Designing a nanobody against VIH-MIH family peptide 1

The target is VIH-MIH family peptide 1 from Oratosquilla oratoria: MIQRSWLAATLLVFVFVSWHETKVEGSIYFRDHFFFCRGRSTYPDLYTNLARVCEDCQNLTRDKSVYLKCRENCFVNEIFLTCMGVLMIPDNVQHQYRKNVSIIQEGRR

The starting nanobody is: EVQLVESGGGLVQPGGSLRLSCAASGRTDRVKAAGWFRQAPGKGRELVASIILSTGRTYYPDSVEGRFTISRDNAKRMVYLQMNSLRAEDTAVYYCAAFRLRSLFDYTPYWGQGTQVTVSS

This is the structural model for those sequences.
Amino acid sequence: MIQRSWLAATLLVFVFVSWHETKVEGSIYFRDHFFFCRGRSTYPDLYTNLARVCEDCQNLTRDKSVYLKCRENCFVNEIFLTCMGVLMIPDNVQHQYRKNVSIIQEGRR
Amino acid sequence: EVQLVESGGGLVQPGGSLRLSCAASGRTDRVKAAGWFRQAPGKGRELVASIILSTGRTYYPDSVEGRFTISRDNAKRMVYLQMNSLRAEDTAVYYCAAFRLRSLFDYTPYWGQGTQVTVSS
Repeated sequence: MIQRSWLAATLLVFVFVSWHETKVEGSIYFRDHFFFCRGRSTYPDLYTNLARVCEDCQNLTRDKSVYLKCRENCFVNEIFLTCMGVLMIPDNVQHQYRKNVSIIQEGRR
Repeated sequence: EVQLVESGGGLVQPGGSLRLSCAASGRTDRVKAAGWFRQAPGKGRELVASIILSTGRTYYPDSVEGRFTISRDNAKRMVYLQMNSLRAEDTAVYYCAAFRLRSLFDYTPYWGQGTQVTVSS
């Protein structure tokens, strides 16, 4: 009797906490990808090339958090900049990638 | 702890080709990326090719795109630079570089001694 009540209450709390954490993370990623990356669907090749920088960076460092952090805020973050450096991307290519970020942020050229 | 030795430099005519080699020895267990830099007299070092050793993905600046090709042979611990359609402005000392990476913010660069490439008629 008491063990079943504790298990049910514990499961309900765990499900509720997990649901809220998942919803908050999903809302943050939805807002970042659709409000700050409006040109993602319009320029999918640009987005894919920028995301590959983050993939390569995660593979290089073997840190699972790098891929998500690198793409946050439509690549406007310190992890993305640092990743381009450790991948030894030439300066003019990095400059072009930052221009491409501006294009996909605004949804226009 | 990582030693890099370049070879293959020399004198070549404009339009010609040259292949540089870089042999790595020592503790290469965490060397994750390699590249070629060049330095002309009175100028800073310029990255002209880089490669991610695990995937083979490469990067080039516009000045050499389509003319230079970086490649690697992980089994032999070698990195190569094939330079085609050489121009006078490619004249420089070419350096092999490698990076040991411990984390995103903790890495050590290693440099070779350089090899001279001269493009002149």

The site is mostly helical. The target offers nonpolar side chains at L60, I79, V86 and L87, a loop carrying M88, I89 and P90, and charges at R52, D56 and R62. Numbering runs sequentially along each chain and follows no antibody scheme.

All structures and effects on binding here come from computation, not experiment. Each mutant changes the nanobody and is compared with the incumbent, the best design so far.

Problem. Y59, in CDR2, hydrogen-bonds to target D56 and rests against I89 and P90. What does Y59->L do?

Solution. It is predicted to be very damaging, and the mutant has no reliable placement on the target. Leucine is nonpolar too, but probably cannot replace the broad, flat ring.

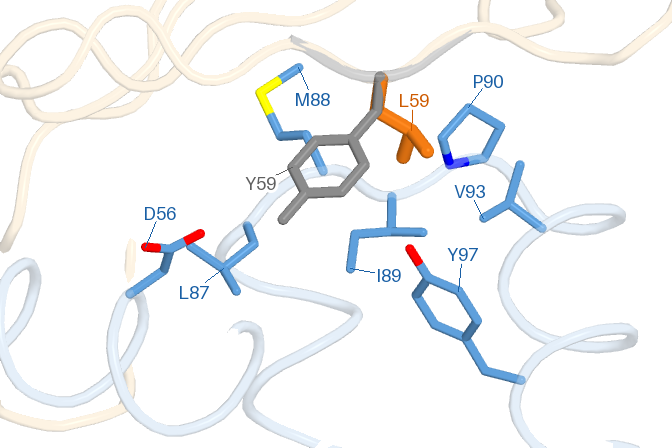
Y59->L is overlaid on the earlier pose near D56, I89 and P90, with the old side chain gray, the new one orange and target residues blue. The close-ups each come from a single predicted structure, whose polar contacts are dashed; the discussion ignores those that don't recur across predictions.

Problem. R57, in CDR2, forms a salt bridge with target D56 while lying against the like-charged R52. How does R57->Y fare?

Solution. It ranks far lower, with no dependable pose. Losing the salt bridge likely outweighs any relief from repulsion.

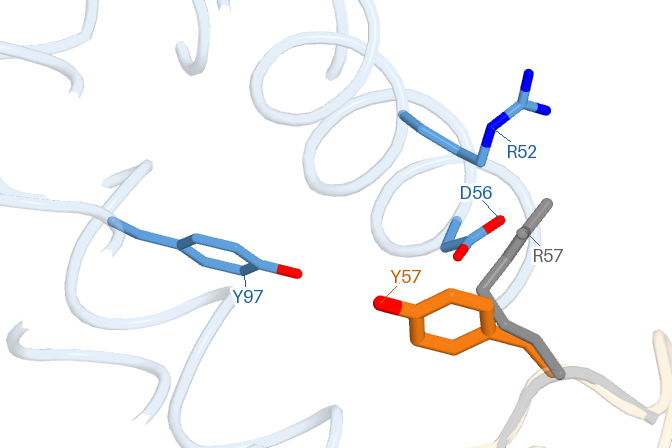
R57->Y is overlaid on the earlier pose beside target R52, D56 and Y97.

Problem. What if R57->I puts a branched hydrocarbon where arginine meets target R52 and D56?

Solution. This too is predicted to be very damaging, and no convincing complex emerges. Nonpolar bulk seems a poor substitute for the charge pair.

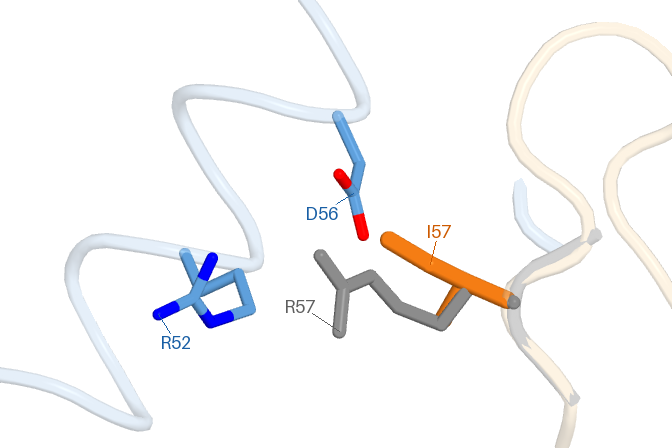
R57->I is overlaid on the earlier pose beside target R52 and D56.

Problem. L101, in CDR3, contacts target L60, T61 and V86. What comes of moving its branch point with L101->I?

Solution. The mutant ranks higher and becomes the incumbent. I101 keeps L60 and V86 but leaves T61, while binder I52 gains contact with L60. Branching nearer the backbone may seat the loop better, though the contacts do not settle this.

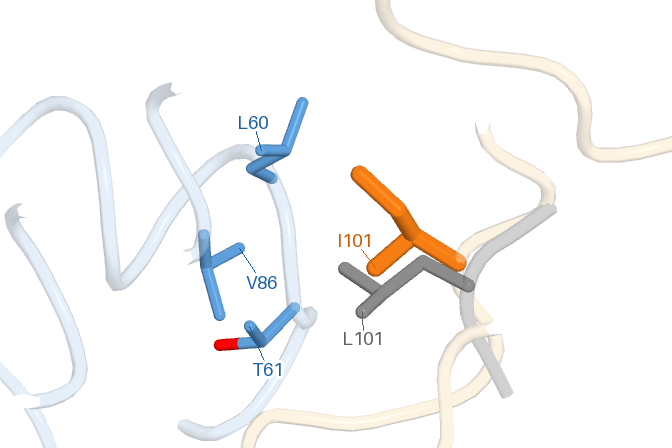
L101->I is shown with target L60, T61 and V86.

Problem. L104, in CDR3, lies among target T61, I79, T82 and C83. What follows from L104->S?

Solution. The predicted damage is large, and the pose becomes uncertain. Small, polar serine presumably leaves bare the patch that leucine covers.

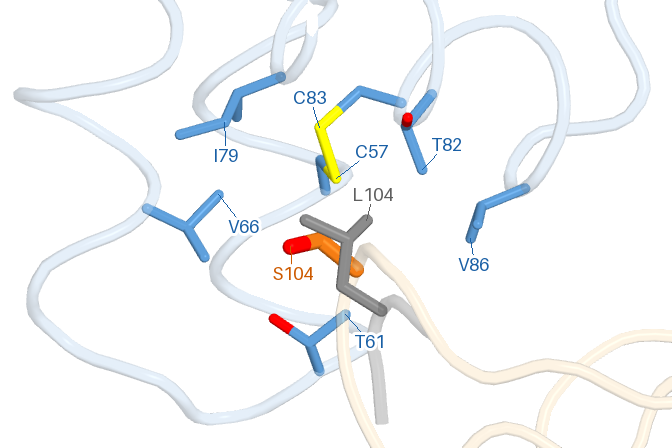
L104->S is shown with target T61, I79, T82 and C83.

Problem. Binder R57 still pairs with target D56 next to R52. What does reversing its charge with R57->E do?

Solution. The mutant ranks far lower and cannot be placed reliably. Glutamate might attract R52, but it should repel D56. Together, the three replacements suggest that pairing with D56 matters more.

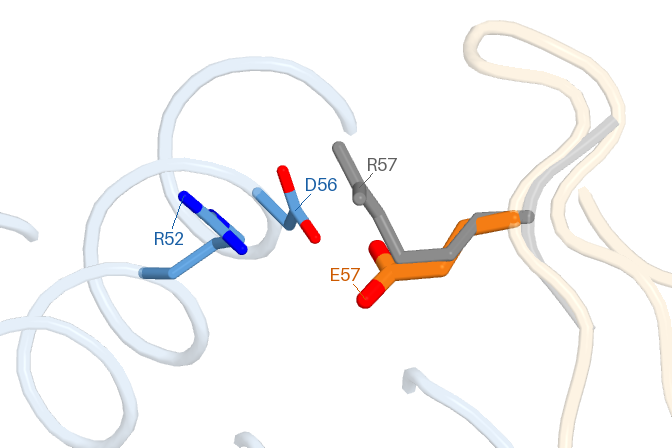
R57->E is overlaid on the earlier pose beside target R52 and D56.

Problem. Y107, in CDR3, leans on target V86. How does Y107->R compare?

Solution. It is predicted to be strongly advantageous and is carried forward. R107 keeps the V86 contact and adds a hydrogen bond to the backbone of target G85, while binder A33 gains contact with M88. Arginine probably suits this spot because its long stem can pack while its tip donates to a carbonyl.

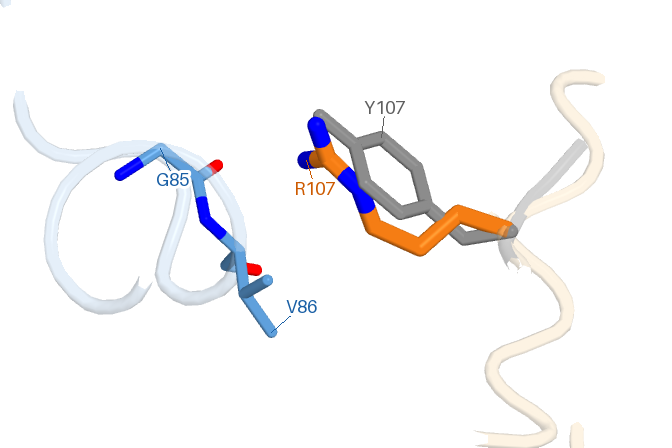
Y107->R is shown with target G85 and V86.

Problem. S103, in CDR3, only grazes target T61. What does S103->R change?

Solution. It is predicted to be tolerated, with no clear gain, so the incumbent stays. Arginine also just brushes T61, and binder L104 loses target C83. The longer side chain apparently finds no partner.

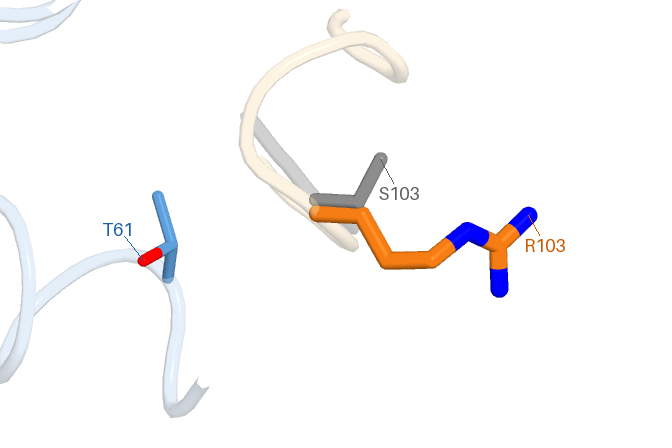
S103->R is shown with target T61.

Problem. Binder R107 bonds to the backbone of target G85 and touches V86. What happens with R107->E?

Solution. It ranks lower. The hydrogen bond disappears, V86 is hardly touched and binder A33 loses M88, although binder R57 adds packing against D56. Charged glutamate cannot donate to a carbonyl, which supports a role for the G85 bond.

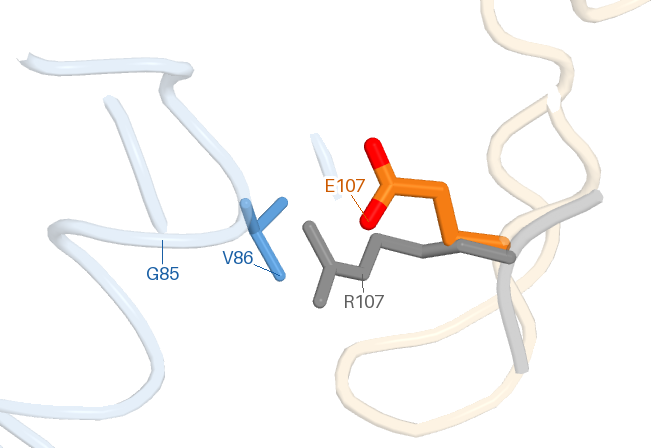
R107->E is shown with target G85 and V86.

Problem. G35, in CDR1, makes only faint contact with target M88. What does adding a side chain through G35->L bring?

Solution. The mutation is predicted to be very damaging. L35 does pack against M88, but binder I101 loses target V86. The added bulk may disturb the surrounding fit, so a new contact need not be a gain.

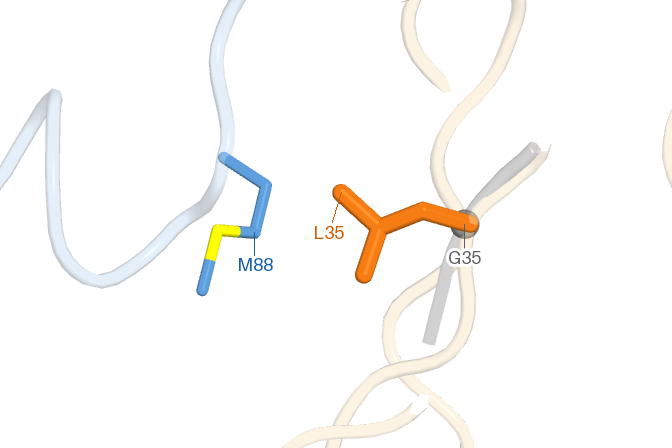
G35->L is shown with target M88.

Problem. Binder Y59 now rests on target I89 and P90 without its initial hydrogen bond. How does Y59->F fare?

Solution. It ranks about level, and tyrosine stays. Phenylalanine keeps both contacts. Set beside the leucine mutant, this suggests that the ring matters more than the hydroxyl.

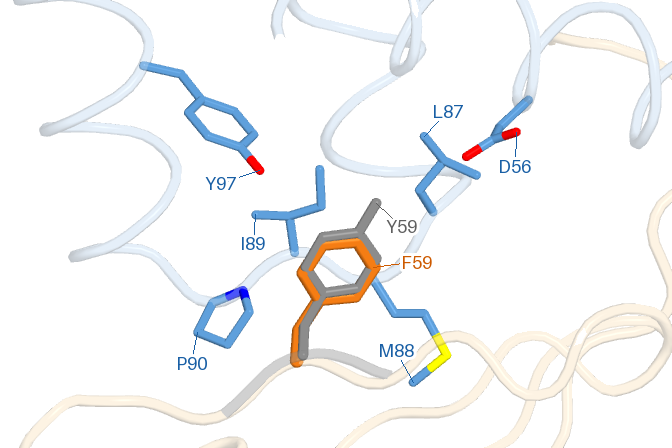
Y59->F is shown with target D56, I89 and P90.

Problem. K32, in CDR1, touches target L60, hydrogen-bonds to its backbone and sits near the positive R62. What does K32->G do?

Solution. It is predicted to be advantageous and joins the incumbent. Glycine scarcely reaches L60, but binder R30 now bonds to that backbone and lies against R62, and binder I101 gains T61. Removing lysine may make room for these neighbours and ease repulsion.

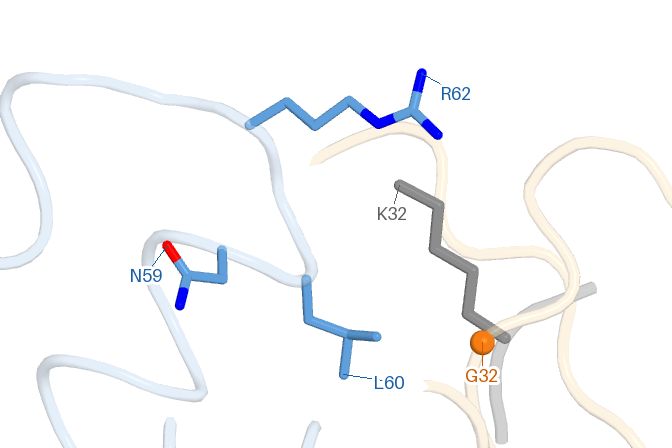
K32->G is shown with target N59, L60 and R62.

Problem. S50, in CDR2, touches target M88 and hydrogen-bonds to its backbone. What is the effect of S50->W?

Solution. The mutant ranks far lower. Tryptophan still touches M88 but bonds to the backbone of target L87 instead. Binder A33 loses M88, and binder L104 trades C83 for V66, suggesting that the large ring shifts the interface.

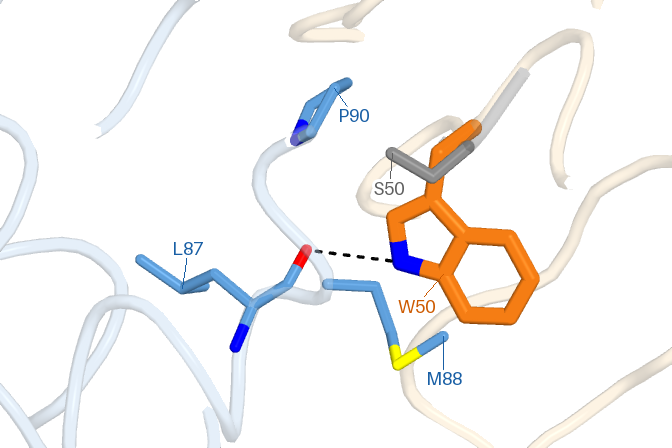
S50->W is shown with target L87, M88 and P90.

Problem. Binder G32 hardly meets target L60. Where does G32->N, with a neutral polar side chain, rank?

Solution. It ranks lower. N32 packs against L60, and binder D62 and L104 gain packing with target N92 and V66, respectively. However, binder R30 loses its hold on L60 and R62, and A33 loses M88. Since both lysine and neutral asparagine trail glycine, space or backbone freedom probably matters here, beyond charge alone.

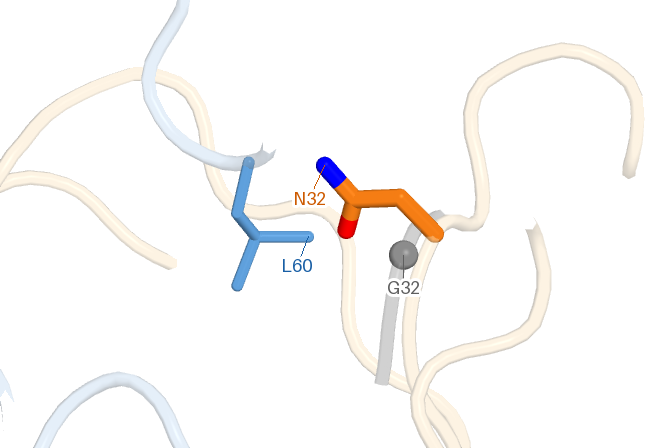
G32->N is shown with target L60.

Problem. Binder G35 lies just within reach of target M88. What does G35->D do?

Solution. Heavy damage is predicted. Aspartate makes little contact with M88, binder A33 loses that residue, and the hydrogen bonds from binder S50 to M88 and R30 to L60 vanish. With leucine also ranking far lower, this position appears short of room, and burying a charge may add to the cost.

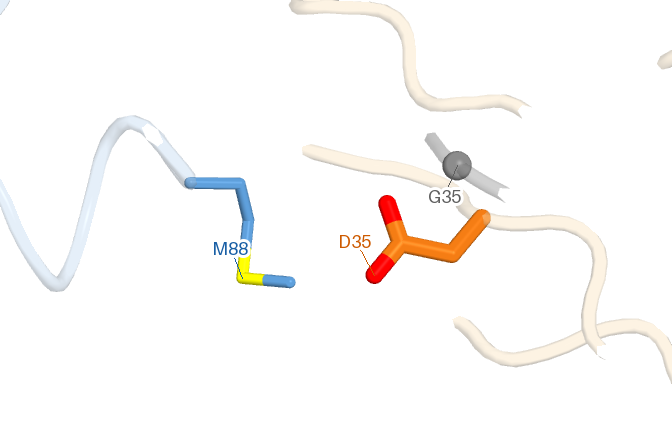
G35->D is shown with target M88.

Problem. T108, in CDR3, has no lasting contact with the target. What comes of T108->Y?

Solution. The mutation is predicted to be tolerated but is not kept. Tyrosine finds no steady partner either, so the position probably lies outside the working interface.

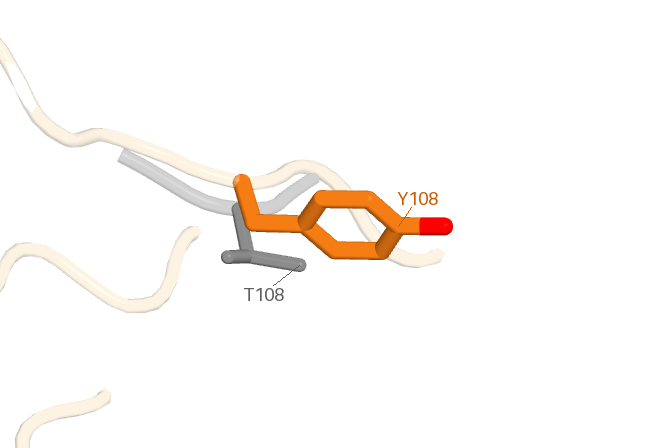
T108->Y is shown with no target residue near enough to draw.

Problem. Binder S50 sits against target M88 and bonds to its backbone. How does S50->D compare?

Solution. It ranks far lower. Aspartate touches M88 without the hydrogen bond, framework residues F37 and L47 both lose M88, and binder R30 loses its bond to L60. A carboxylate is likely costly in these nonpolar surroundings, and, like tryptophan, it takes more room than serine.

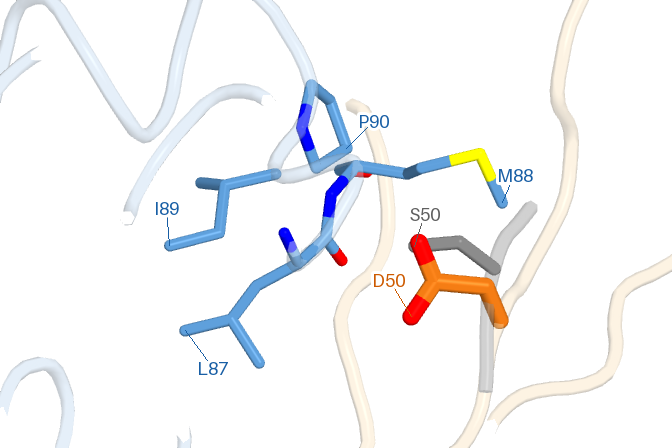
S50->D is shown with target L87, M88, I89 and P90.

Problem. R30, in CDR1, bonds to the backbone of target L60 and lies against the like-charged R62. What follows from R30->N?

Solution. The ranking is essentially unchanged, and arginine stays. N30 touches R62 but lacks the L60 bond, while binder I101 gains a backbone hydrogen bond with R62. That bond and reduced repulsion may offset the loss.

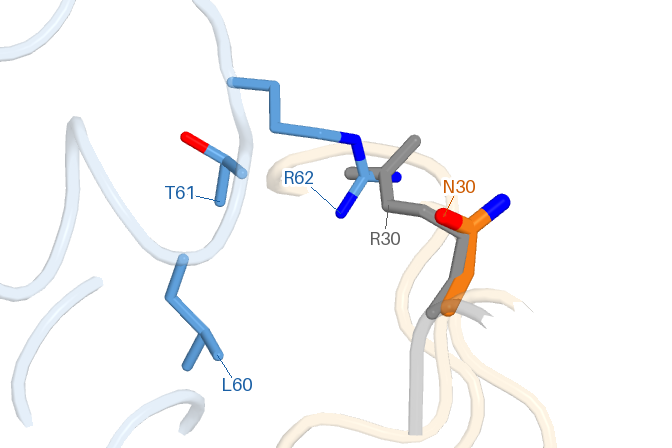
R30->N is shown with target L60, T61 and R62.

Problem. Binder Y59 still contacts target I89 and P90. What does Y59->F do now that the incumbent carries G32?

Solution. It is again predicted to be tolerated and is not adopted. Both contacts persist, and binder I52 gains contact with target D56. The hydroxyl seems dispensable in this background too.

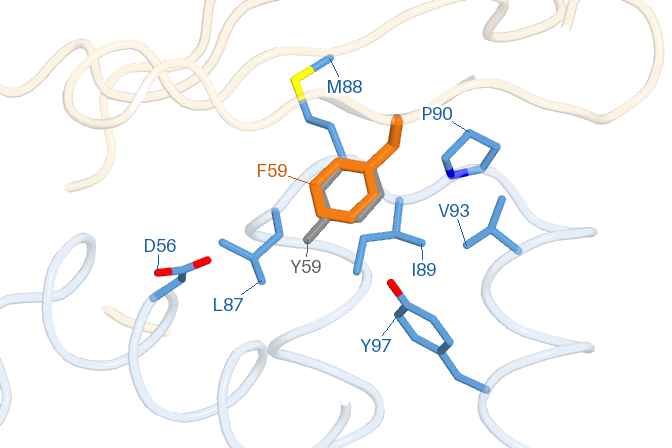
Y59->F is shown with target D56, I89, P90 and V93.

The best design carries L101->I, Y107->R and K32->G. It ranks far higher than the start, and its interface is predicted with confidence.

Its sequence is: EVQLVESGGGLVQPGGSLRLSCAASGRTDRVGAAGWFRQAPGKGRELVASIILSTGRTYYPDSVEGRFTISRDNAKRMVYLQMNSLRAEDTAVYYCAAFRIRSLFDRTPYWGQGTQVTVSS

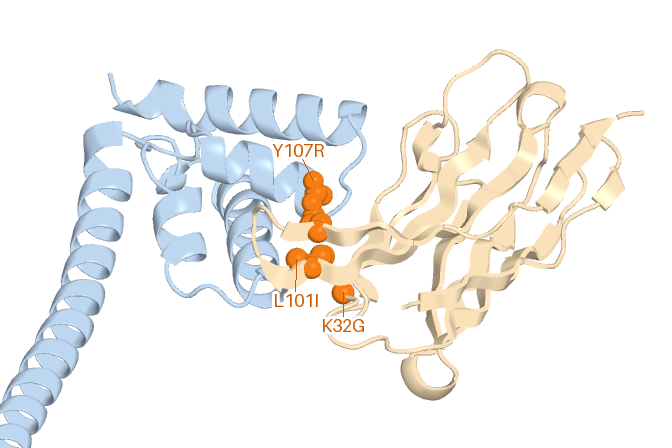
The final complex shows the target in pale blue and the binder in pale orange, with side chains that differ from the start as orange spheres.

What, then, does this target want? The predictions favor a close fit around target M88, supplied by binder A33, F37, L47, S50 and F99. They favor glycine at binder position 35 and a small hydrogen-bonding serine at 50, and they strongly disfavor the bulky and acidic replacements tried at both.

In CDR2, the predictions favor arginine at 57 to pair with target D56, and an aromatic ring at 59 against I89 and P90. In CDR3, they favor isoleucine at 101 against target L60, T61 and V86, nonpolar leucine at 104 against T61, I79, T82 and C83, and arginine at 107 to reach the G85 backbone. In CDR1, glycine does best of the residues tried at 32, while positions 30, 103 and 108 of the binder each accept the one alternative tested. The changes to avoid, by these predictions, are crowding M88, giving up the D56 salt bridge, removing the ring at 59, making 104 small and polar, and placing an acid at 107.